The target was plastocyanin from Dryopteris crassirhizoma.

Target sequence: AKVEVGDEVGNFKFYPDSITVSAGEAVEFTLVGETGHNIVFDIPAGAPGTVASELKAASMDENDLLSEDEPSFKAKVSTPGTYTFYCTPHKSANMKGTLTVK

Starting nanobody, numbered sequentially rather than by an antibody scheme: QVQLVETGGGLVQAGGSLRLSCATSGFNIRFRMLGWYRQAPGKERELVASIFDGDYIRYADSVKGRFTISRDNAKNTISLEMNSLKPDDTAVYYCNIRGGIRGRRNNWGQGTQVTVSS

The two are predicted to dock like this:
């Protein structure tokens, strides 16, 4: 699956912002535009440690951003469920998305 | 080579103003969250302001309303306008990339001393 992160006019959005994949299917996030963004998954309250570890591994460091030199990031989540993700500097502007793993 | 060079510090009376500038090179500031930090003698370094892409600006409570951070992408600089300065603002001020670059943490500049007299 592929997701564009940002756009050429400067909106703080993921395109698409809702994705459904099979367990372990890669999601490739690719930067578009001139503003850096990242991808960080929320860890649900009470999530099993294995799920928390998967979500952390599927996330960028909150202080890191995609850039012209490193424009893509691949995430994989194997445990079925519905998970939310966001861009750290733009979370308050509702730059978020949802990943459903079947 | 990543470099951050702070300028604009000095001695100023309480209530006065200073403008700090941070010249950066070796990376593209359009893709990094940047911030100003300060360290007073005997204290830990603290973030006082951070900036990313015009709309993301954050201030420490102790400086909110008095300091203004800004960025000039064309000049690869960030600035800190400091108004209504207090003796408690006395510190060495540093600019840095939040989280570092290419896995490096603490890409600190040389710092610039700000001293606020009563």
């Amino acid at each position: 699956a592929k997701v564009e992160v940002g756009d050429e006019v400067g909106n703080f959005k993921f395109y698409p912002d809702s994705i459904t994949v099979s367990a372990g299917e890669a999601v490739e996030f690719t930067l578009v535009g001139e503003t850096g963004h990242n991808i960080v998954f929320d860890i649900p309250a009470g999530a099993p440690g294995t799920v928390a570890s998967e979500l952390k591994a599927a996330s960028m460091d909150e202080n890191d951003l995609l850039s012209e030199d490193e424009p893509s990031f691949k995430a994989k989540v194997s445990t079925p469920g519905t998970y939310t993700f966001y861009c750290t500097p733009h979370k308050s502007a509702n730059m978020k998305g949802t990943l459903t793993v079947k | 080579q990543v470099q951050l060079v702070e300028t604009g510090g000095g001695l100023v009376q309480a209530g006065g103003s200073l403008r700090l500038s941070c010249a950066t090179s070796g990376f593209n500031i359009r893709f990094r969250m940047l911030g100003w930090y300060r360290q007073a003698p005997g204290k830990e370094r603290e973030l006082v302001a951070s900036i990313f892409d015009g709309d993301y600006i954050r201030y420490a409570d102790s400086v909110k309303g008095r300091f203004t951070i800004s960025r000039d992408n064309a000049k690869n600089t960030i600035s800190l306008e400091m108004n209504s300065l207090k003796p408690d603002d006395t510190a060495v001020y540093y600019c840095n990339i939040r989280g570092g670059i290419r896995g490096r943490r603490n890409n600190w500049g040389q710092g610039t001393q700000v001293t606020v007299s009563s």

Nothing was measured: all structures and all effects on binding were predicted by a model.

## Step 1: F31L/G99A

Relative to the starting design, F31L/G99A greatly lowered the predicted affinity. The binder's F31, in CDR1, had rested against target L31, E34, T35, G36, S67 and E68, while G99, in CDR3, only grazed target N63. The variant could not be placed reliably on the target. Leucine may have covered too little of the ring's patch, or alanine may have strained the loop, but the two effects were not separated. Neither substitution was kept.

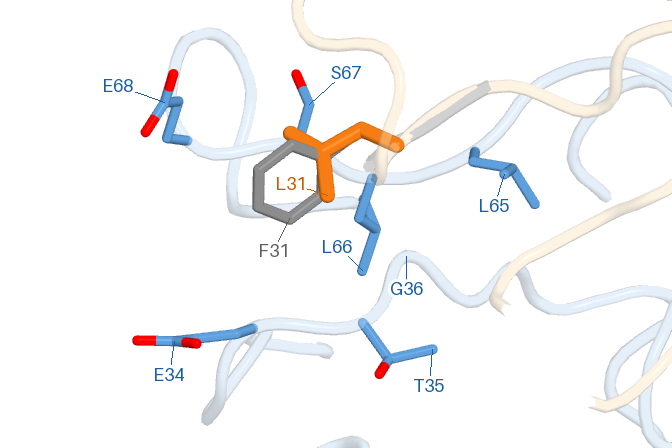
F31L, laid onto the earlier pose near target E34–G36 and L65–E68, with the old side chain in gray, the new one in orange and target residues in blue. The close-ups each come from a single predicted structure, whose polar contacts are dashed; the discussion ignores those that don't recur across predictions.

## Step 2: D55W

With D55W, the predicted affinity rose. The binder's D55, in CDR2, had made only marginal contact with target F12, whereas tryptophan lay against target F12, H90 and A93. Elsewhere, binder R102 gained contact with target E70. The broad indole ring probably covered an aromatic and nonpolar surface that a short, charged side chain could not use. This variant became the working design.

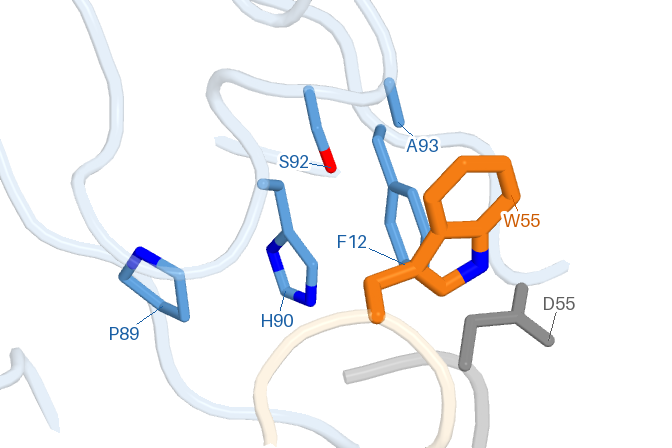
D55W beside target F12, P89, H90, S92 and A93.

## Step 3: F52L/D53E

F52L/D53E rendered the binder much less sticky toward the target in the model. In CDR2 of the working design, F52 lay against target G36, L65, P89 and H90, and D53 was hydrogen-bonded to that histidine. No dependable binding mode emerged for the variant. Although conservative, the substitutions removed a flat ring and lengthened a hydrogen-bonding side chain, and either could have spoiled the fit. Both were discarded.

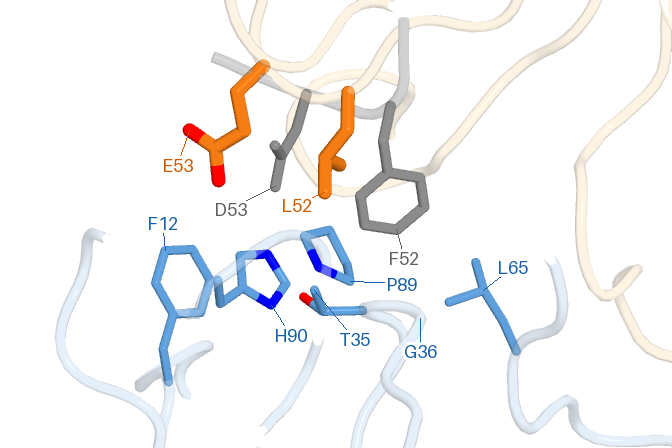
F52L/D53E with target F12, T35, G36, L65, P89 and H90.

## Step 4: G99Q

Compared with the working design, G99Q sharply lowered the predicted affinity. The binder's G99 had only brushed target N63, yet glutamine left the position of the whole nanobody uncertain. So slight a contact did not explain the result. CDR3 may have needed the backbone freedom of glycine, or lacked room for a side chain here. G99 was retained.

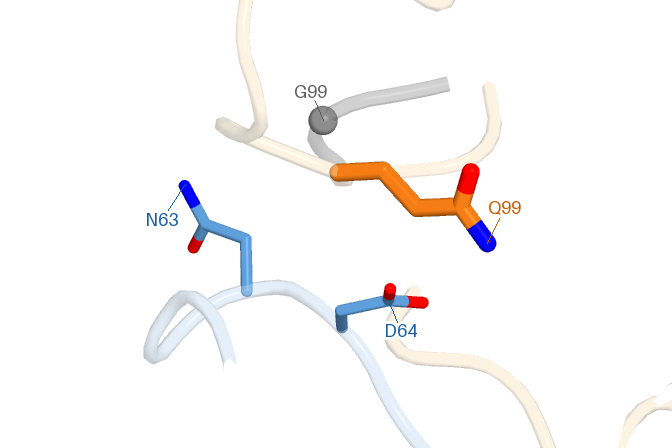
G99Q, laid onto the earlier pose near target N63 and D64.

## Step 5: Y56M/G99H

With Y56M/G99H, the predicted affinity fell steeply. The binder's Y56, in CDR2, had rested on target P89, a favorable pairing of aromatic and proline rings, and G99 had lain at the edge of target N63. The model found no convincing complex. Because replacing G99 alone had already been damaging, the loss could not be assigned to methionine. The working design was unchanged.

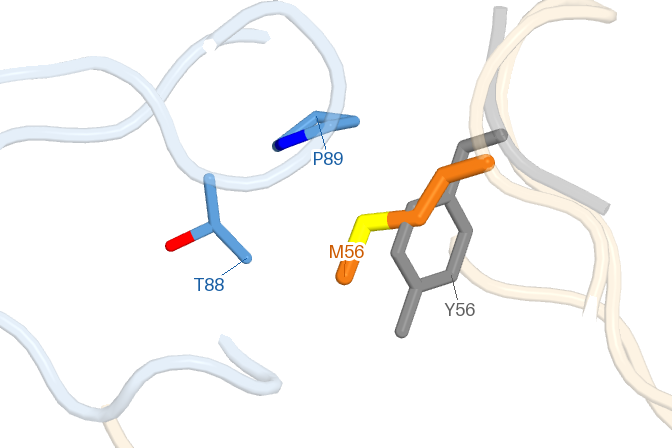
Y56M, laid onto the earlier pose near target T88 and P89.

## Step 6: D53L

D53L made the binder far less sticky toward the target, as modelled. Leucine is close to aspartate in size and shape, but cannot form the hydrogen bond that binder D53 had made with target H90. The variant had no well-defined placement, suggesting that polarity mattered at this position. Aspartate was kept.

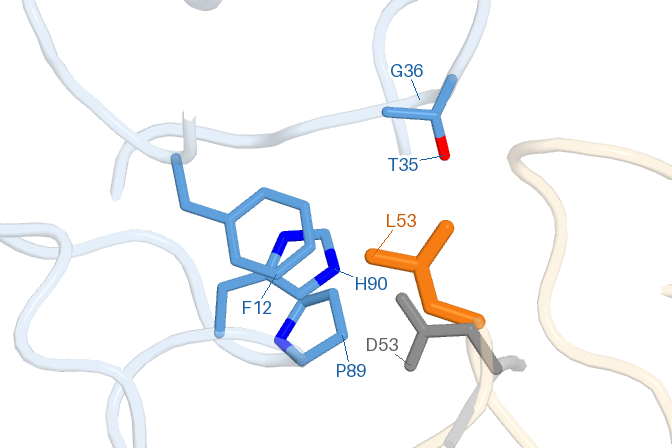
D53L, laid onto the earlier pose near target F12, T35, G36, P89 and H90.

## Step 7: R32Y/F52Y

Relative to the working design, R32Y/F52Y raised the predicted affinity. Binder Y52 preserved the contacts of phenylalanine with target G36, L65, P89 and H90, added T35, and formed a hydrogen bond to the backbone of G36. In CDR1, Y32 remained peripheral, skimming target L65 and S67 as arginine had, and now also D69.

Elsewhere, binder Y56 reached target T88, I101 met target L66, and G100 formed a backbone-to-backbone hydrogen bond with target L65. Binder F31 lost contact with target G36, and M33 and R98 lost a contact and a hydrogen bond, respectively, with target N63. The new hydroxyl at 52 offered a plausible explanation for the gain, but neither substitution was tested alone. Both were carried forward.

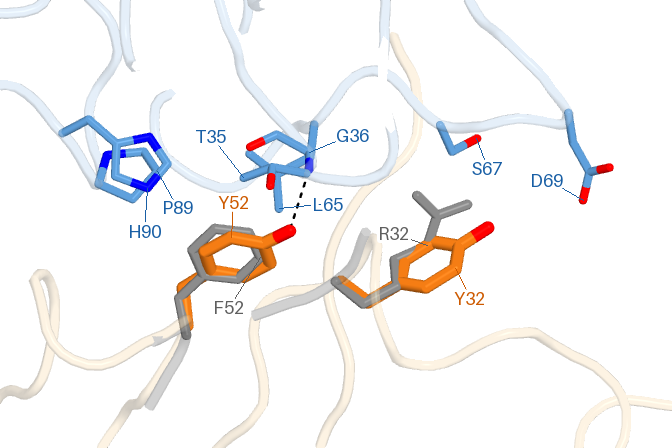
R32Y/F52Y with target T35, G36, L65, S67, D69, P89 and H90.

## Step 8: D53F

With D53F, the predicted affinity dropped sharply. Phenylalanine removed the binder's hydrogen bond to target H90 and added bulk, and the complex could no longer be modelled with confidence. Together with the leucine and glutamate variants, this suggested that position 53 suited a short polar side chain. D53F was not adopted.

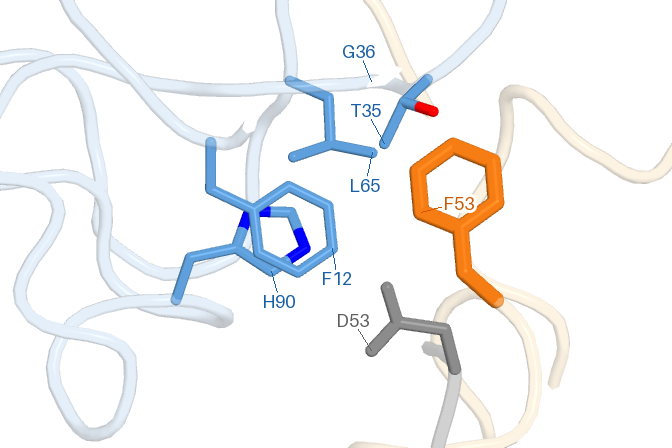
D53F with target F12, T35, G36, L65 and H90.

## Step 9: Y56G

Y56G left the binder much less sticky toward the target in the prediction. The tyrosine had covered target T88 and P89, whereas glycine made no persistent contact. Binder Y32 gained a hydrogen bond to target S67, but W55, R98 and I101 lost their contacts with target S92, N63 and F73, respectively. The ring at 56 therefore seemed to steady the wider interface as well as its own patch, and it was retained.

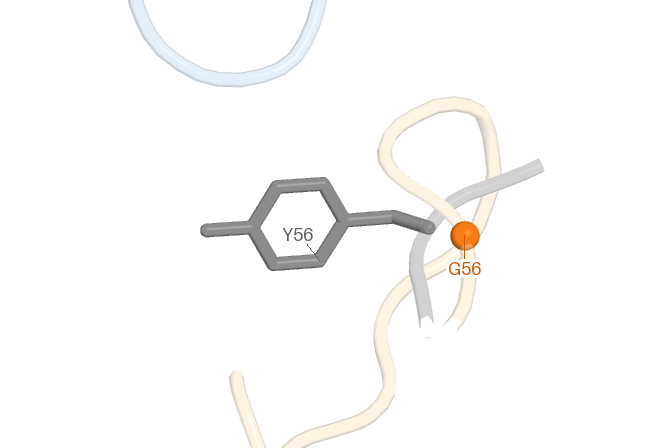
Y56G, with the old binder laid onto the new pose and no target residue close enough to be drawn.

## Step 10: R30Y/G100R

Against the working design, R30Y/G100R greatly reduced the predicted affinity. The binder's R30, in CDR1, had lain against target E34, and G100, in CDR3, had shared a backbone hydrogen bond with target L65. No trustworthy arrangement was obtained for the variant. Removing a positive charge beside the glutamate may have been costly, or arginine may have disturbed CDR3. The cause was unresolved, and both substitutions were dropped.

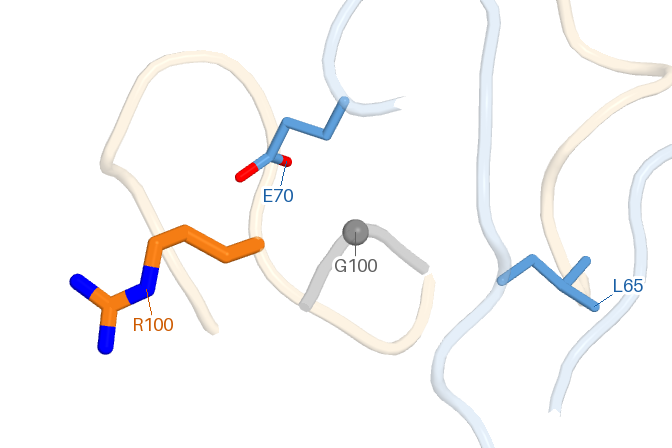
G100R, laid onto the earlier pose near target L65 and E70.

## Step 11: G100Y

With G100Y, the predicted affinity rose. The backbone of binder residue 100 now formed a hydrogen bond with target D64 instead of L65. Binder N28 gained contact with target E68, while F31 and M33 recovered their contacts with target G36 and N63. Binder Y52 no longer pressed against target G36, though its hydrogen bond remained, and I101 lost target L66 and E70.

The new ring had no clear packing partner, so the benefit may have come from a resettling of CDR3 and the neighboring loops. Position 100 evidently did not require glycine. This variant became the working design.

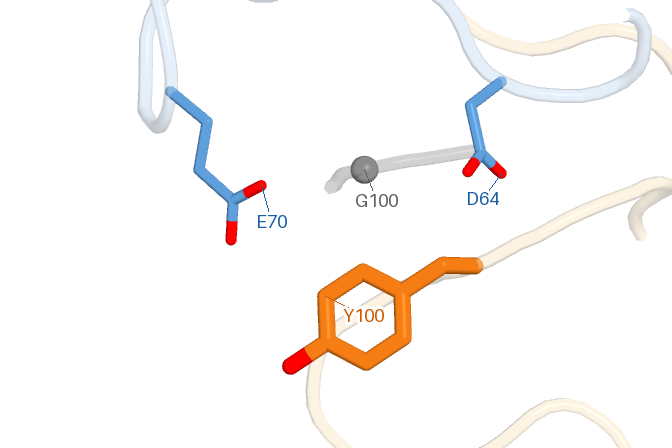
G100Y near target D64 and E70, with the old binder laid onto the new pose.

## Step 12: F31D/W55L

In the model, F31D/W55L rendered the binder far less sticky toward the target. Binder F31 had spanned target L31, E34–G36, S67 and E68, and W55 had covered target F12, H90, S92 and A93. The variant lacked a credible docked position. Aspartate would have put a negative charge near two target glutamates, and leucine offered less surface than tryptophan, but their contributions could not be distinguished. Neither was kept.

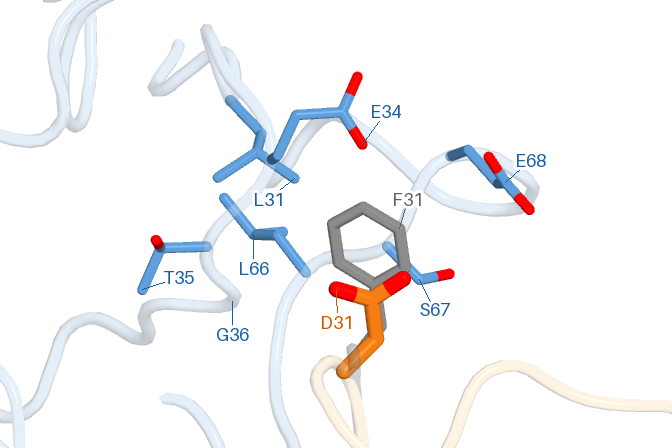
F31D, laid onto the earlier pose near target L31, E34–G36 and L66–E68.

## Step 13: F31H

Relative to the working design, F31H greatly lowered the predicted affinity. Histidine kept a flat ring at the binder position facing target L31, E34–G36, S67 and E68, yet no reliable complex was predicted. Its ring is smaller and more polar, so this patch appeared to need the size and hydrophobicity of phenylalanine, which was retained.

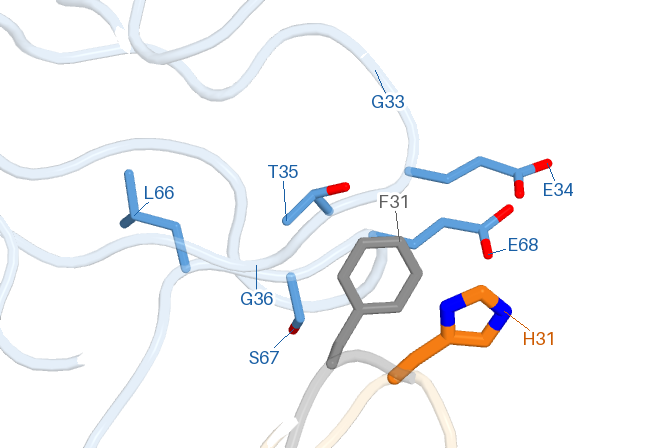
F31H with target G33–G36 and L66–E68.

## Step 14: Y52D/Y56H

With Y52D/Y56H, the predicted affinity fell steeply. Binder Y52 had contacted target T35, L65, P89 and H90 and hydrogen-bonded to the G36 backbone, while Y56 had covered target T88 and P89. The variant's placement was uncertain. Smaller, more polar side chains probably suited the surface around this leucine and proline poorly, although neither substitution was isolated. Both tyrosines were kept.

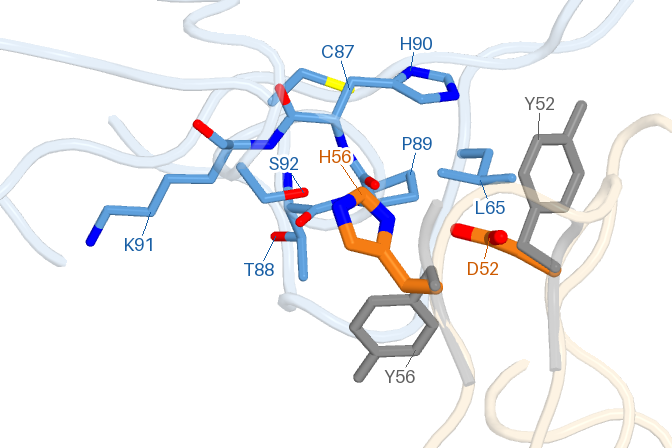
Y52D/Y56H, laid onto the earlier pose near target L65 and C87–S92.

## Step 15: Y32N/Y52F

Y32N/Y52F made the binder much less sticky toward the target, according to the model. Binder Y32 had only skimmed target L65 and S67, and the return to phenylalanine at 52 removed the hydroxyl available to the backbone of target G36. No convincing binding mode remained. Since F52 had supported a defined complex in earlier designs, the missing hydroxyl seemed unlikely to be the whole explanation. The pair was discarded.

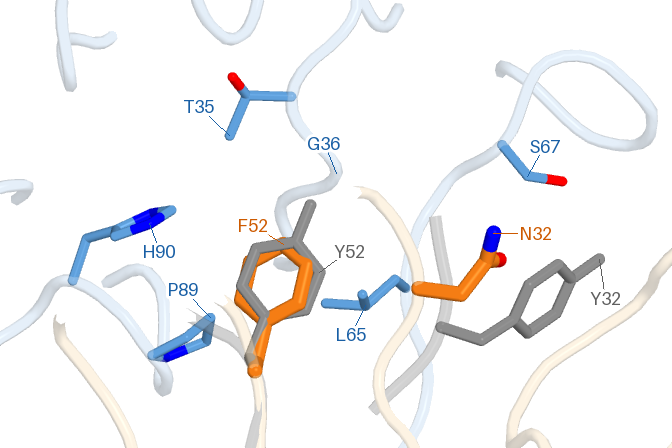
Y32N/Y52F with target T35, G36, L65, S67, P89 and H90.

## Step 16: Y32N

Compared with the working design, Y32N alone greatly lowered the predicted affinity. The complex was again poorly defined, so this substitution could have accounted for the preceding result. The faint contacts of binder Y32 with target L65 and S67 did not explain so large a loss. Arginine and tyrosine had both been accommodated, hinting that a large side chain supported the shape of the binder's loops. Y32 was retained.

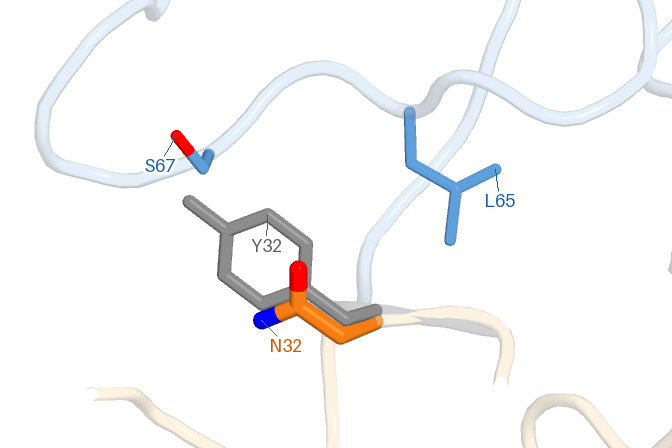
Y32N, laid onto the earlier pose near target L65 and S67.

## Step 17: F31R

With F31R, the predicted affinity dropped sharply. Arginine might have complemented target E34 and E68, both contacted by binder F31, but the model could not settle on a complex. As with the other replacements at 31, the likely cost was the loss of a broad nonpolar ring against target L31, T35 and G36. The working design was unchanged.

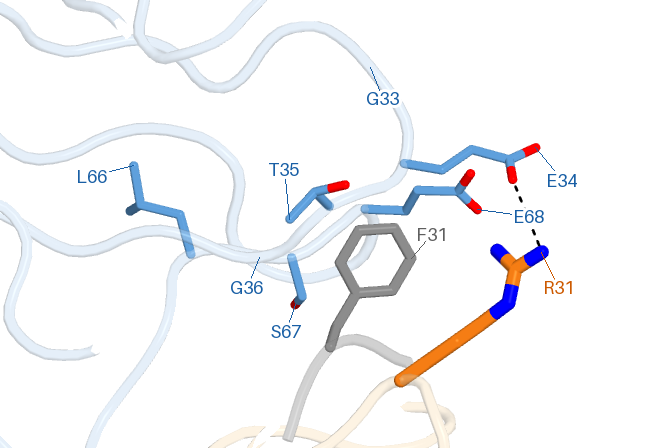
F31R with target G33–G36 and L66–E68.

## Step 18: R30I

R30I rendered the binder far less sticky toward the target in the prediction. Binder R30 had formed a salt bridge with target E34 in the starting design, but by now only grazed E34 and G36. Isoleucine nevertheless left no dependable placement, which those contacts alone did not explain. Longer-range attraction to the acidic target surface may have mattered, consistent with the earlier R30Y-containing variant. Arginine was kept.

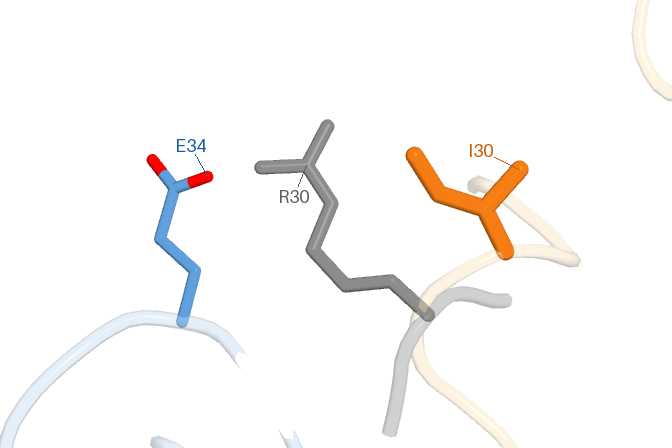
R30I, laid onto the earlier pose near target E34.

## Step 19: M33T

Relative to the working design, M33T greatly lowered the predicted affinity. The binder's M33, in CDR1, had nestled against target N63 and L65, and the variant could not be positioned with confidence. Threonine, being short, branched and polar, probably could not reach and cover the leucine as flexible methionine did. M33T was not adopted.

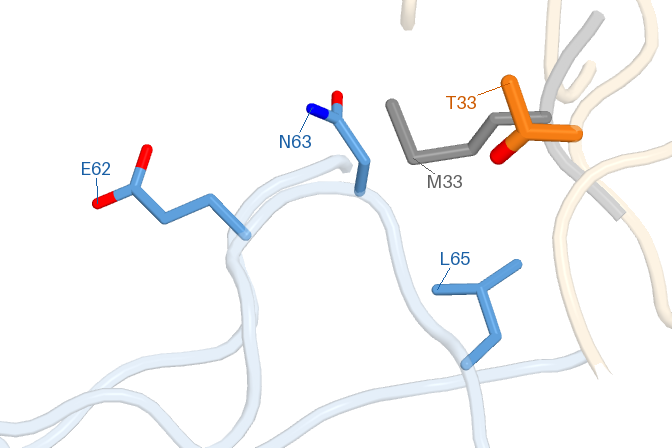
M33T with target E62, N63 and L65.

## The resulting design

The best design was that of step 11, carrying R32Y/F52Y/D55W/G100Y. Its predicted binding was far better than that of the starting nanobody, and its interface was modelled with confidence.

Final sequence: QVQLVETGGGLVQAGGSLRLSCATSGFNIRFYMLGWYRQAPGKERELVASIYDGWYIRYADSVKGRFTISRDNAKNTISLEMNSLKPDDTAVYYCNIRGYIRGRRNNWGQGTQVTVSS

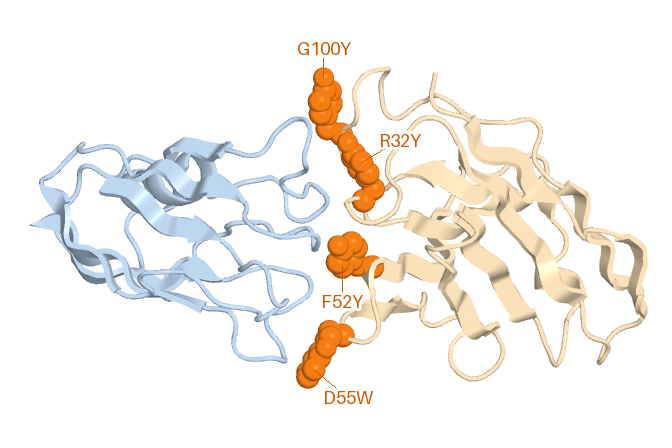
The final complex, with the target in pale blue, the binder in pale orange and side chains that differ from the start as orange spheres.

## What the predictions favored

The predictions favored aromatic side chains laid across the target's loops. Binder F31 covered target L31, E34–G36, S67 and E68. Binder Y52 lay against target T35, L65, P89 and H90, with a hydrogen bond to the G36 backbone. Binder W55 covered target F12, H90, S92 and A93, and Y56 rested on target T88 and P89. Beside these rings, the long, nonpolar M33 of the binder met target N63 and L65.

Hydrogen bonds completed the interface: binder D53 to target H90, N28 to target E68, R98 to target N63, and the Y100 backbone to target D64. Of these, position 53 appeared to need a short polar side chain, and position 100 benefited from tyrosine, possibly through loop shape; 28 and 98 were not varied.

The predictions argued against smaller, polar or charged replacements for F31, removal of the ring at 56, nonpolar residues at 53 and shortening of M33. Smaller residues at 52 and 55 also fared poorly, though only in paired substitutions. Sparse contact did not mark a position as free to change: the model favored keeping arginine at binder position 30, a large side chain at 32 and glycine at 99.